Client: Which surface of the target does this minibinder cover?

Consultant: It covers an exposed strand edge and the neighboring, largely hydrophobic helix faces of an HK97 gp10 family phage protein from Pseudomonadota.

Client: Here is the target: MAEEALVTAIHHNAEAIAAAFERAPEIVREEIEAGVYEASLLLERLVVEKTPTSGAGTLRESIGALPVVFTGAAWEGGVGTALAYAAPVEEGSKPHMPPLAPLMDWVKRRLGVAPDEIEGVAQAIAWKIFHEGTKAHHMFRDGFRAGEPQVREILAGRIDTALARIAA

And the starting binder: KKKKVYRLIFSASYNPNGDDDAEAFRRRLRRRAGDDDDFDDDDVIVIPSPYPGINFFASFVPVDD

Computed backbone of the complex, before any changes:
Amino acid sequence: MAEEALVTAIHHNAEAIAAAFERAPEIVREEIEAGVYEASLLLERLVVEKTPTSGAGTLRESIGALPVVFTGAAWEGGVGTALAYAAPVEEGSKPHMPPLAPLMDWVKRRLGVAPDEIEGVAQAIAWKIFHEGTKAHHMFRDGFRAGEPQVREILAGRIDTALARIAA
Amino acid sequence: KKKKVYRLIFSASYNPNGDDDAEAFRRRLRRRAGDDDDFDDDDVIVIPSPYPGINFFASFVPVDD
């Protein structure tokens, strides 16, 4: 076991990596892109599992793996959501005045109040947040921490696959 | 007011000279976060990599849509 780990580490030295990028950059790119996407899907699942299910599960449904992009320097992926209230659910908030429009949208979708009550209910919730803040759920952070060992394994496995393909 | 979306972003980069990969990642994140004072450069996470010259980073960032 220790000998196998040592041999694996030796095979991943800087010279081998540099040679692979020079010899067949398209193979390295292909495998790294696949690894980043595979890791993004894993993290999406773990983040969703840790996301509060209150109401109809709208926040969970909004969470998705990001497409992989090459930025000229790096391959980037991840997990995201377009719902404006995700940030305070994740990080919590100290007392502050929240933006009213997203809060009204949340009230409409979650509470099913009459249309003429939406603004009033949203204002009451805003007042509570202004005075009390909100609880942090940390679904992104905790999902990432739970998955980090597997992310490392996925990325390492893809780099190993690229090196094996190049050596063949 | 800019719309914000929330993302866990992670990155795999190759720089055999080892220079400033974390700083480049932070700079890209700062550009995407705009003037968001909730973004903290110290929130960048380094994911251990067994490959010299390959670096993995992650961050939790609200970004402009």
């Amino acid at each position: 076991m220790a000998e196998e780990a040592l041999v694996t580490a030796i095979h991943h030295n800087a010279e081998a990596i540099a040679a692979a990028f020079e010899r067949a950059p398209e193979i390295v790119r292909e495998e790294i892109e696949a690894g980043v996407y595979e890791a993004s899907l894993l993290l999406e699942r773990l983040v969703v599992e840790k996301t509060p299910t209150s109401g109809a599960g709208t926040l969970r449904e909004s969470i998705g793996a990001l497409p992989v992009v090459f930025t000229g320097a790096a391959w980037e992926g991840g997990v995201g959501t377009a719902l404006a209230y995700a940030a305070p659910v994740e990080e919590g908030s100290k007392p502050h005045m929240p933006p009213l429009a997203p809060l009204m949208d949340w009230v409409k979708r979650r509470l099913g109040v009459a249309p003429d009550e939406i603004e009033g209910v949203a204002q009451a919730i805003a007042w509570k947040i202004f005075h009390e803040g909100t609880k942090a759920h940390h679904m992104f952070r905790d999902g990432f921490r739970a998955g980090e060992p597997q992310v490392r394994e996925i990325l390492a496995g893809r780099i190993d696959t690229a090196l094996a393909r190049i050596a063949a | 007011k800019k719309k914000k979306v929330y993302r866990l972003i992670f990155s795999a980069s190759y720089n055999p000279n080892g220079d400033d990969d974390a700083e480049a990642f932070r700079r890209r994140l700062r550009r995407r976060a705009g003037d968001d004072d909730d973004f903290d450069d110290d929130d960048v996470i380094v994911i251990p990599s067994p490959y010299p010259g390959i670096n993995f980073f992650a961050s939790f960032v609200p970004v402009d849509d």

How are its mutants judged?

Consultant: Each is compared with the parent, meaning the best design so far. All structures and outcomes come from computer predictions rather than measurements.

Client: What's the binding verdict on the binder replacements K4->H/P52->M?

Consultant: Unfavorable: weaker predicted binding. In the parent, K4 on the first strand grazes target A84, and loop residue P52 rests against target A14. The mutant cannot be placed reliably, so neither replacement can be singled out.

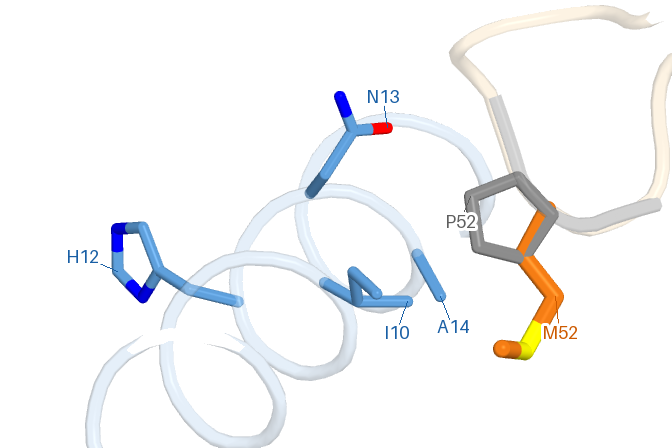
P52->M beside target I10, H12, N13 and A14, with the old side chain gray, the new one orange and target residues blue. These views use one predicted model apiece and draw its polar contacts as dashes; the description keeps to bonds found in a majority of the models.

Client: Is the P48->Y mutant a weaker or stronger partner for the target?

Consultant: Much weaker, the predictions suggest. Loop residue P48 lies against target R152, and with tyrosine no dependable bound arrangement emerges. Proline's rigidity may help shape this loop.

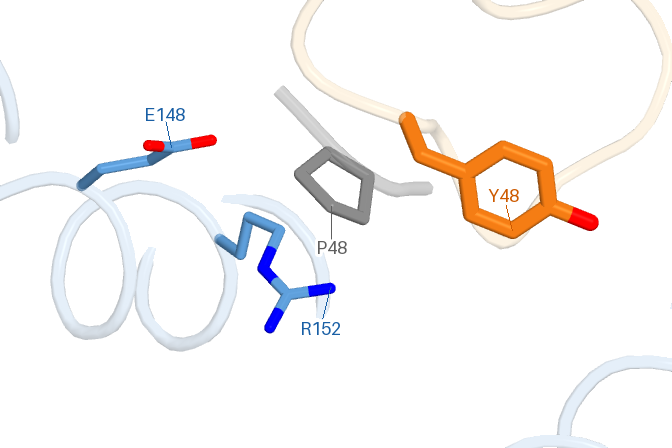
P48->Y near target E148 and R152.

Client: After F10->L, how well does this binder bind?

Consultant: Better than before, by prediction, so this becomes the parent. On the first strand, F10 contacts target V36, A39, S40, L43, G77 and G78. Leucine keeps the backbone hydrogen bond to target G77 but packs against V151 instead. Elsewhere, binder P50 gains a backbone hydrogen bond to target N13, and binder Y51 trades target A156 for L163. The smaller side chain may let the binder settle differently.

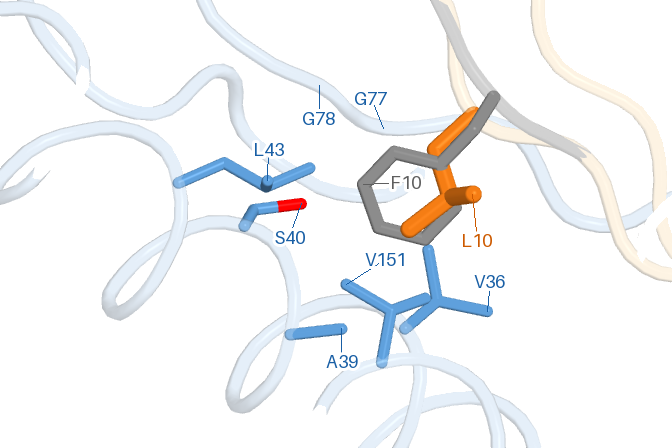
F10->L among target V36, A39, L43, G77 and V151.

Client: What's the verdict on G53->N?

Consultant: Indifferent: no real change in predicted binding, so the parent stays. The loop glycine has no steady target contact, and asparagine only brushes target A14. Neighboring binder residues lose contact with target N13, while binder Y51 regains target A156.

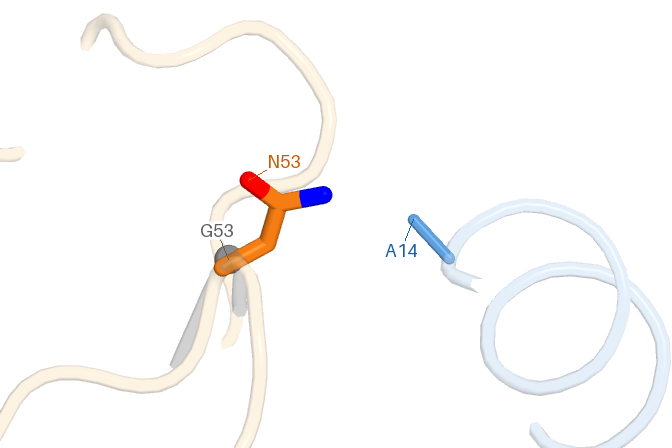
G53->N near target A14.

Client: Does L8->V make a weaker or stronger partner?

Consultant: Weaker, as modelled. L8, on the first strand, reaches target L43, F140 and F144. Valine keeps the backbone bond to target V79 and touches V79 and F140, but seems too short to reach L43 and F144.

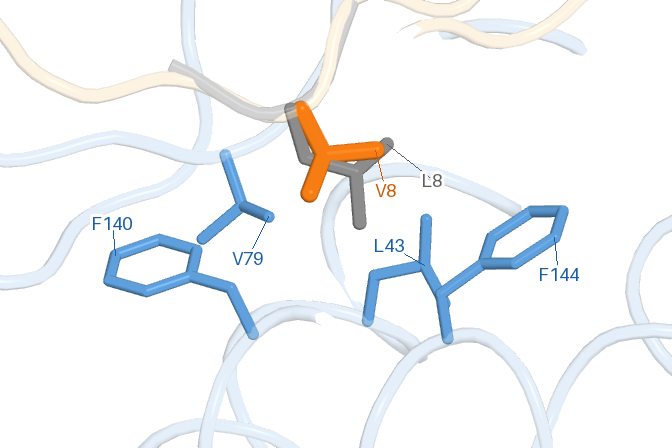
L8->V among target L43, V79, F140 and F144.

Client: After L8->F/L10->I, how well does it bind?

Consultant: Less well than the parent, the predictions say. Both positions keep their backbone bonds. Phenylalanine retains target F144 but loses L43 and F140, while isoleucine exchanges target V151 for V36, A39, L43 and G77. Shape probably matters beyond hydrophobicity, though either replacement could be responsible.

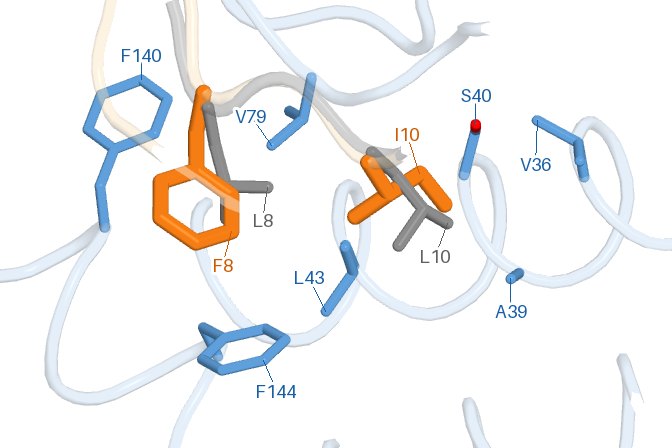
L8->F/L10->I among target V36, A39, L43, F140 and F144.

Client: What's the binding verdict on Y51->F?

Consultant: Indifferent: no real change is predicted. Loop residue Y51 touches target N13, I159 and L163 and hydrogen-bonds to D160. Phenylalanine lacks the hydroxyl for that bond but lies against target H12, I17, A156, I159 and D160, which may compensate. Tyrosine stays.

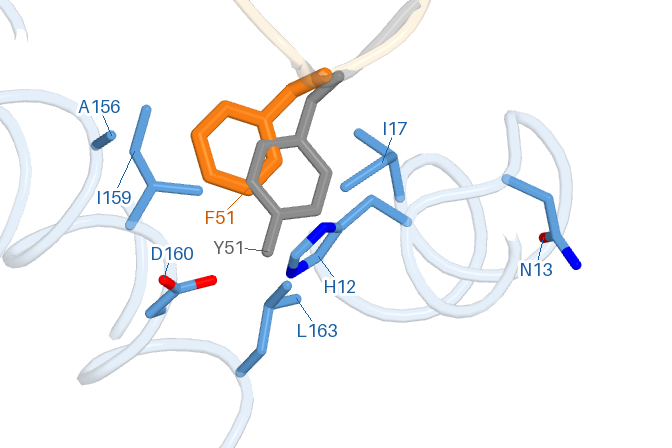
Y51->F among target N13, I17, I159, D160 and L163.

Client: Is the A12->L mutant a weaker or stronger partner?

Consultant: Apparently neither, as computed. This first-strand position keeps its backbone bond to target W75, and leucine adds packing with target I32 and L155. Binder P50 loses its contacts with target N13 and A156, perhaps offsetting that gain. The parent is unchanged.

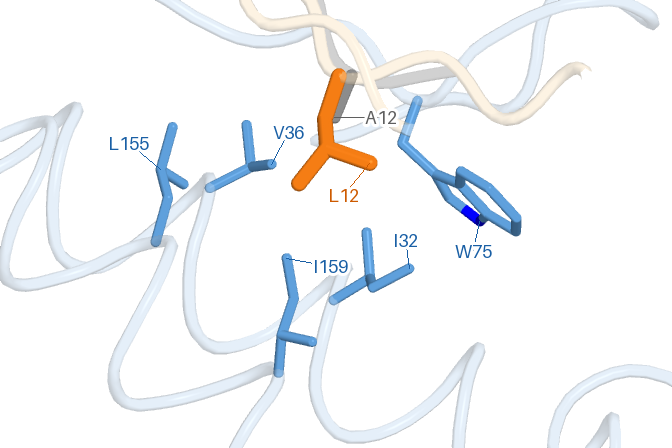
A12->L near target I32, W75 and L155.

Client: After V5->G/R32->L, how well does it bind?

Consultant: It is expected to bind better, and both replacements carry forward. On the first strand, V5 rests on target A82, whereas glycine only skims that region. On the binder's helix, R32 forms a salt bridge with target E76, which leucine hardly reaches. Binder R28 gains packing against target E76, but the contacts don't clearly explain the improvement, and neither replacement can take the credit alone.

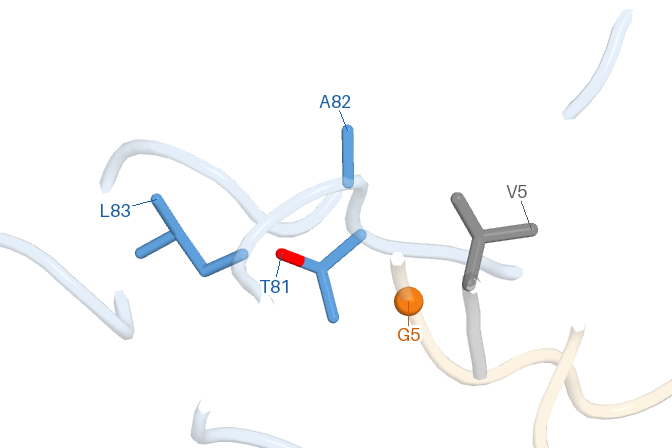
V5->G beside target T81, A82 and L83.

Client: What's the verdict on S13->Y?

Consultant: Unfavorable: weaker modelled binding. S13, on the first strand, sits against target A74, while tyrosine shifts to target A73. A bulky ring may suit this target loop poorly, even though binder L10 and A12 gain packing.

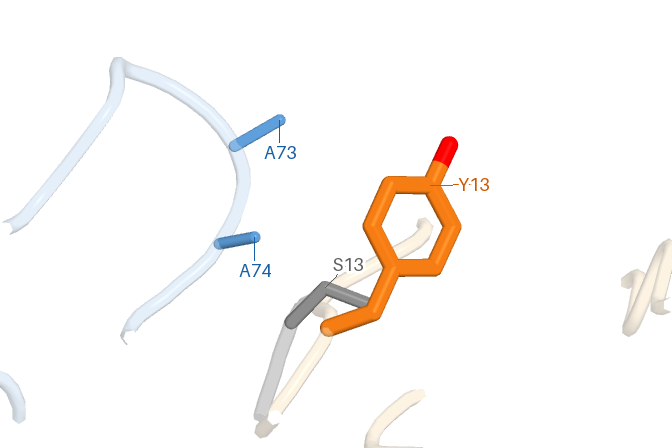
S13->Y beside target A73 and A74.

Client: Does I47->E give a weaker or stronger partner?

Consultant: Weaker, it appears from the prediction. I47, on the second strand, packs against target F144 and R152. Glutamate forms a salt bridge with that arginine, but loses target F144 and sits near the negative charge of target E148. Those costs plausibly outweigh the new attraction.

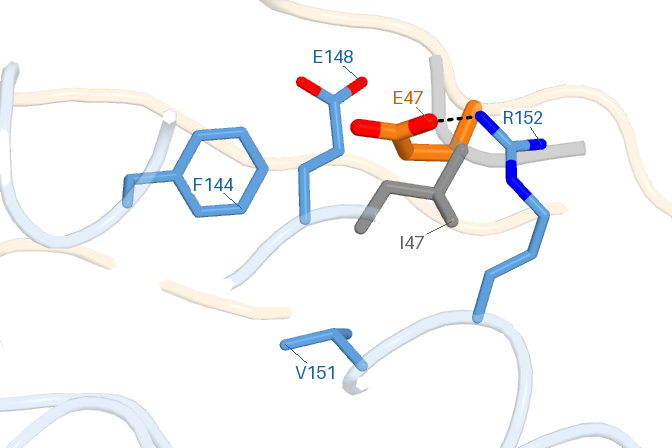
I47->E among target F144, E148 and R152.

Client: After A12->L on the current parent, how well does it bind?

Consultant: Probably about as well as before, by prediction, so alanine stays. Leucine keeps the backbone bond and adds packing with target I32, W75, L155 and I159, while binder P50 again loses its contacts. Extra packing in one place need not improve the whole interface.

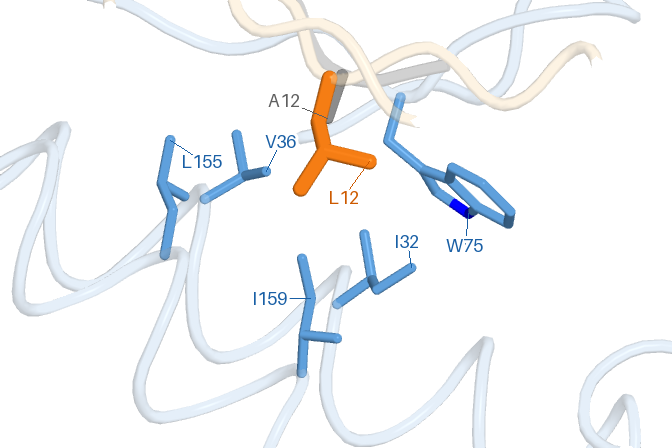
A12->L among target I32, W75, L155 and I159.

Client: What's the binding verdict on P52->V?

Consultant: Unfavorable: far weaker predicted binding. P52 nestles against target N13 and A14, and the valine mutant has no trustworthy placement. Proline may hold the loop in a useful shape, which would also fit the earlier mutant containing P52->M.

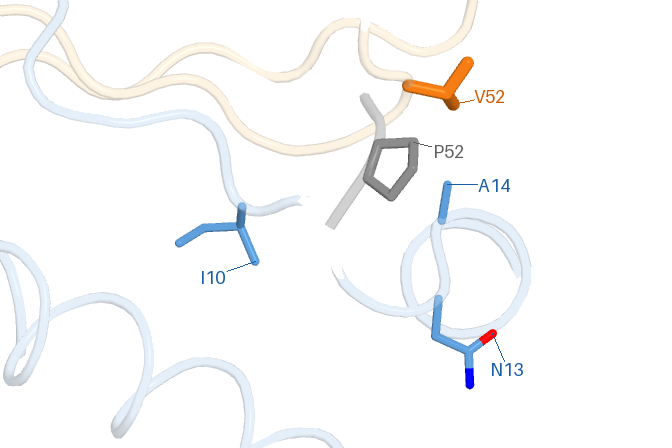
P52->V near target I10, N13 and A14.

Client: Is the D21->A mutant a weaker or stronger partner?

Consultant: Stronger, according to the prediction, and it becomes the parent. Neither residue at this helix position makes steady contact with the target, and binder F56 loses target I159, so contacts don't explain the gain. Alanine's preference for helices might stabilize the binder's own fold.

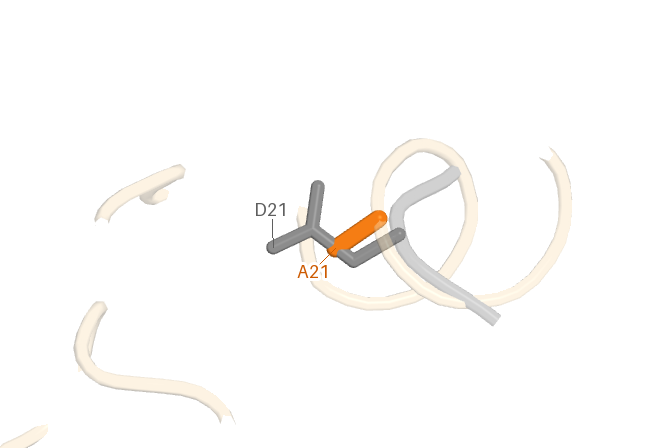
D21->A, with no target residue close enough to be drawn.

Client: After S13->Y on this parent, how well does it bind?

Consultant: Much less well, as modelled. Tyrosine now keeps serine's contact with target A74 and adds A73, while binder Y6, L8 and F56 gain packing. The contacts don't account for the drop, but tyrosine is disfavored here in both parents.

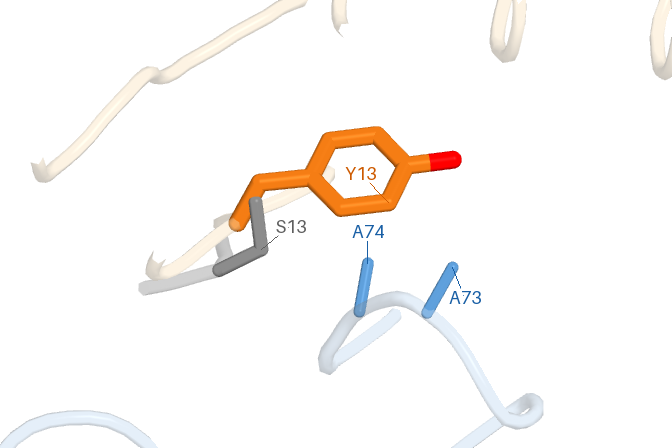
S13->Y next to target A73 and A74.

Client: What's the verdict on Y51->F in this parent?

Consultant: Indifferent: no real change in expected binding, so the parent stays. Phenylalanine retains target I159 and L163, trades N13 for I17 and A156, and touches D160 without hydrogen-bonding to it. The hydroxyl again seems dispensable.

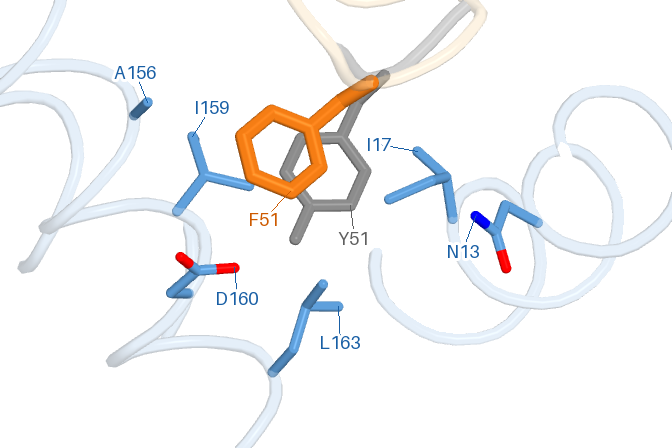
Y51->F among target I17, A156, I159, D160 and L163.

Client: Which design is best overall?

Consultant: The one carrying V5->G/F10->L/D21->A/R32->L, which is predicted to bind far better than the start, with a confidently modelled interface.

Its sequence is: KKKKGYRLILSASYNPNGDDAAEAFRRRLRRLAGDDDDFDDDDVIVIPSPYPGINFFASFVPVDD

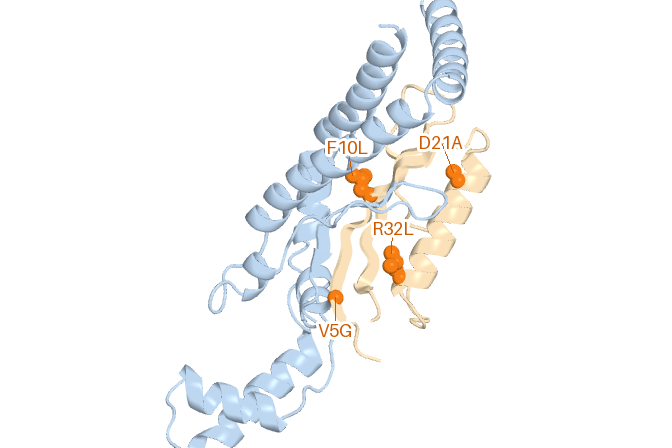
The whole final complex, with the target pale blue, the binder pale orange and side chains that differ from the start as orange spheres.

Client: What does this target want from a binder?

Consultant: The predictions favor a strand that pairs with the target's edge, with backbone bonds from binder Y6, L8, L10 and A12 to target T81, V79, G77 and W75, respectively. Leucine is the preferred residue among those tried at binder positions 8 and 10, while position 12 accepts alanine or leucine.

Hydrophobic side chains surround that pairing. Binder I45, I47, A58 and F60 cover target F144, binder Y6 meets target F140 and E91, and binder Y14 lies on target I17 and F21. Binder R28 adds a salt bridge to target E76. Of these, only I47 is tested by a replacement. In the binder's loop, the predictions favor proline at 48 and 52 and accept tyrosine or phenylalanine at 51. They also favor alanine at 21, away from the interface, and G5 together with L32.

They argue against shortening binder L8 to valine, putting tyrosine at 13, placing glutamate at 47 beside target E148, or giving up the prolines at 48 and 52.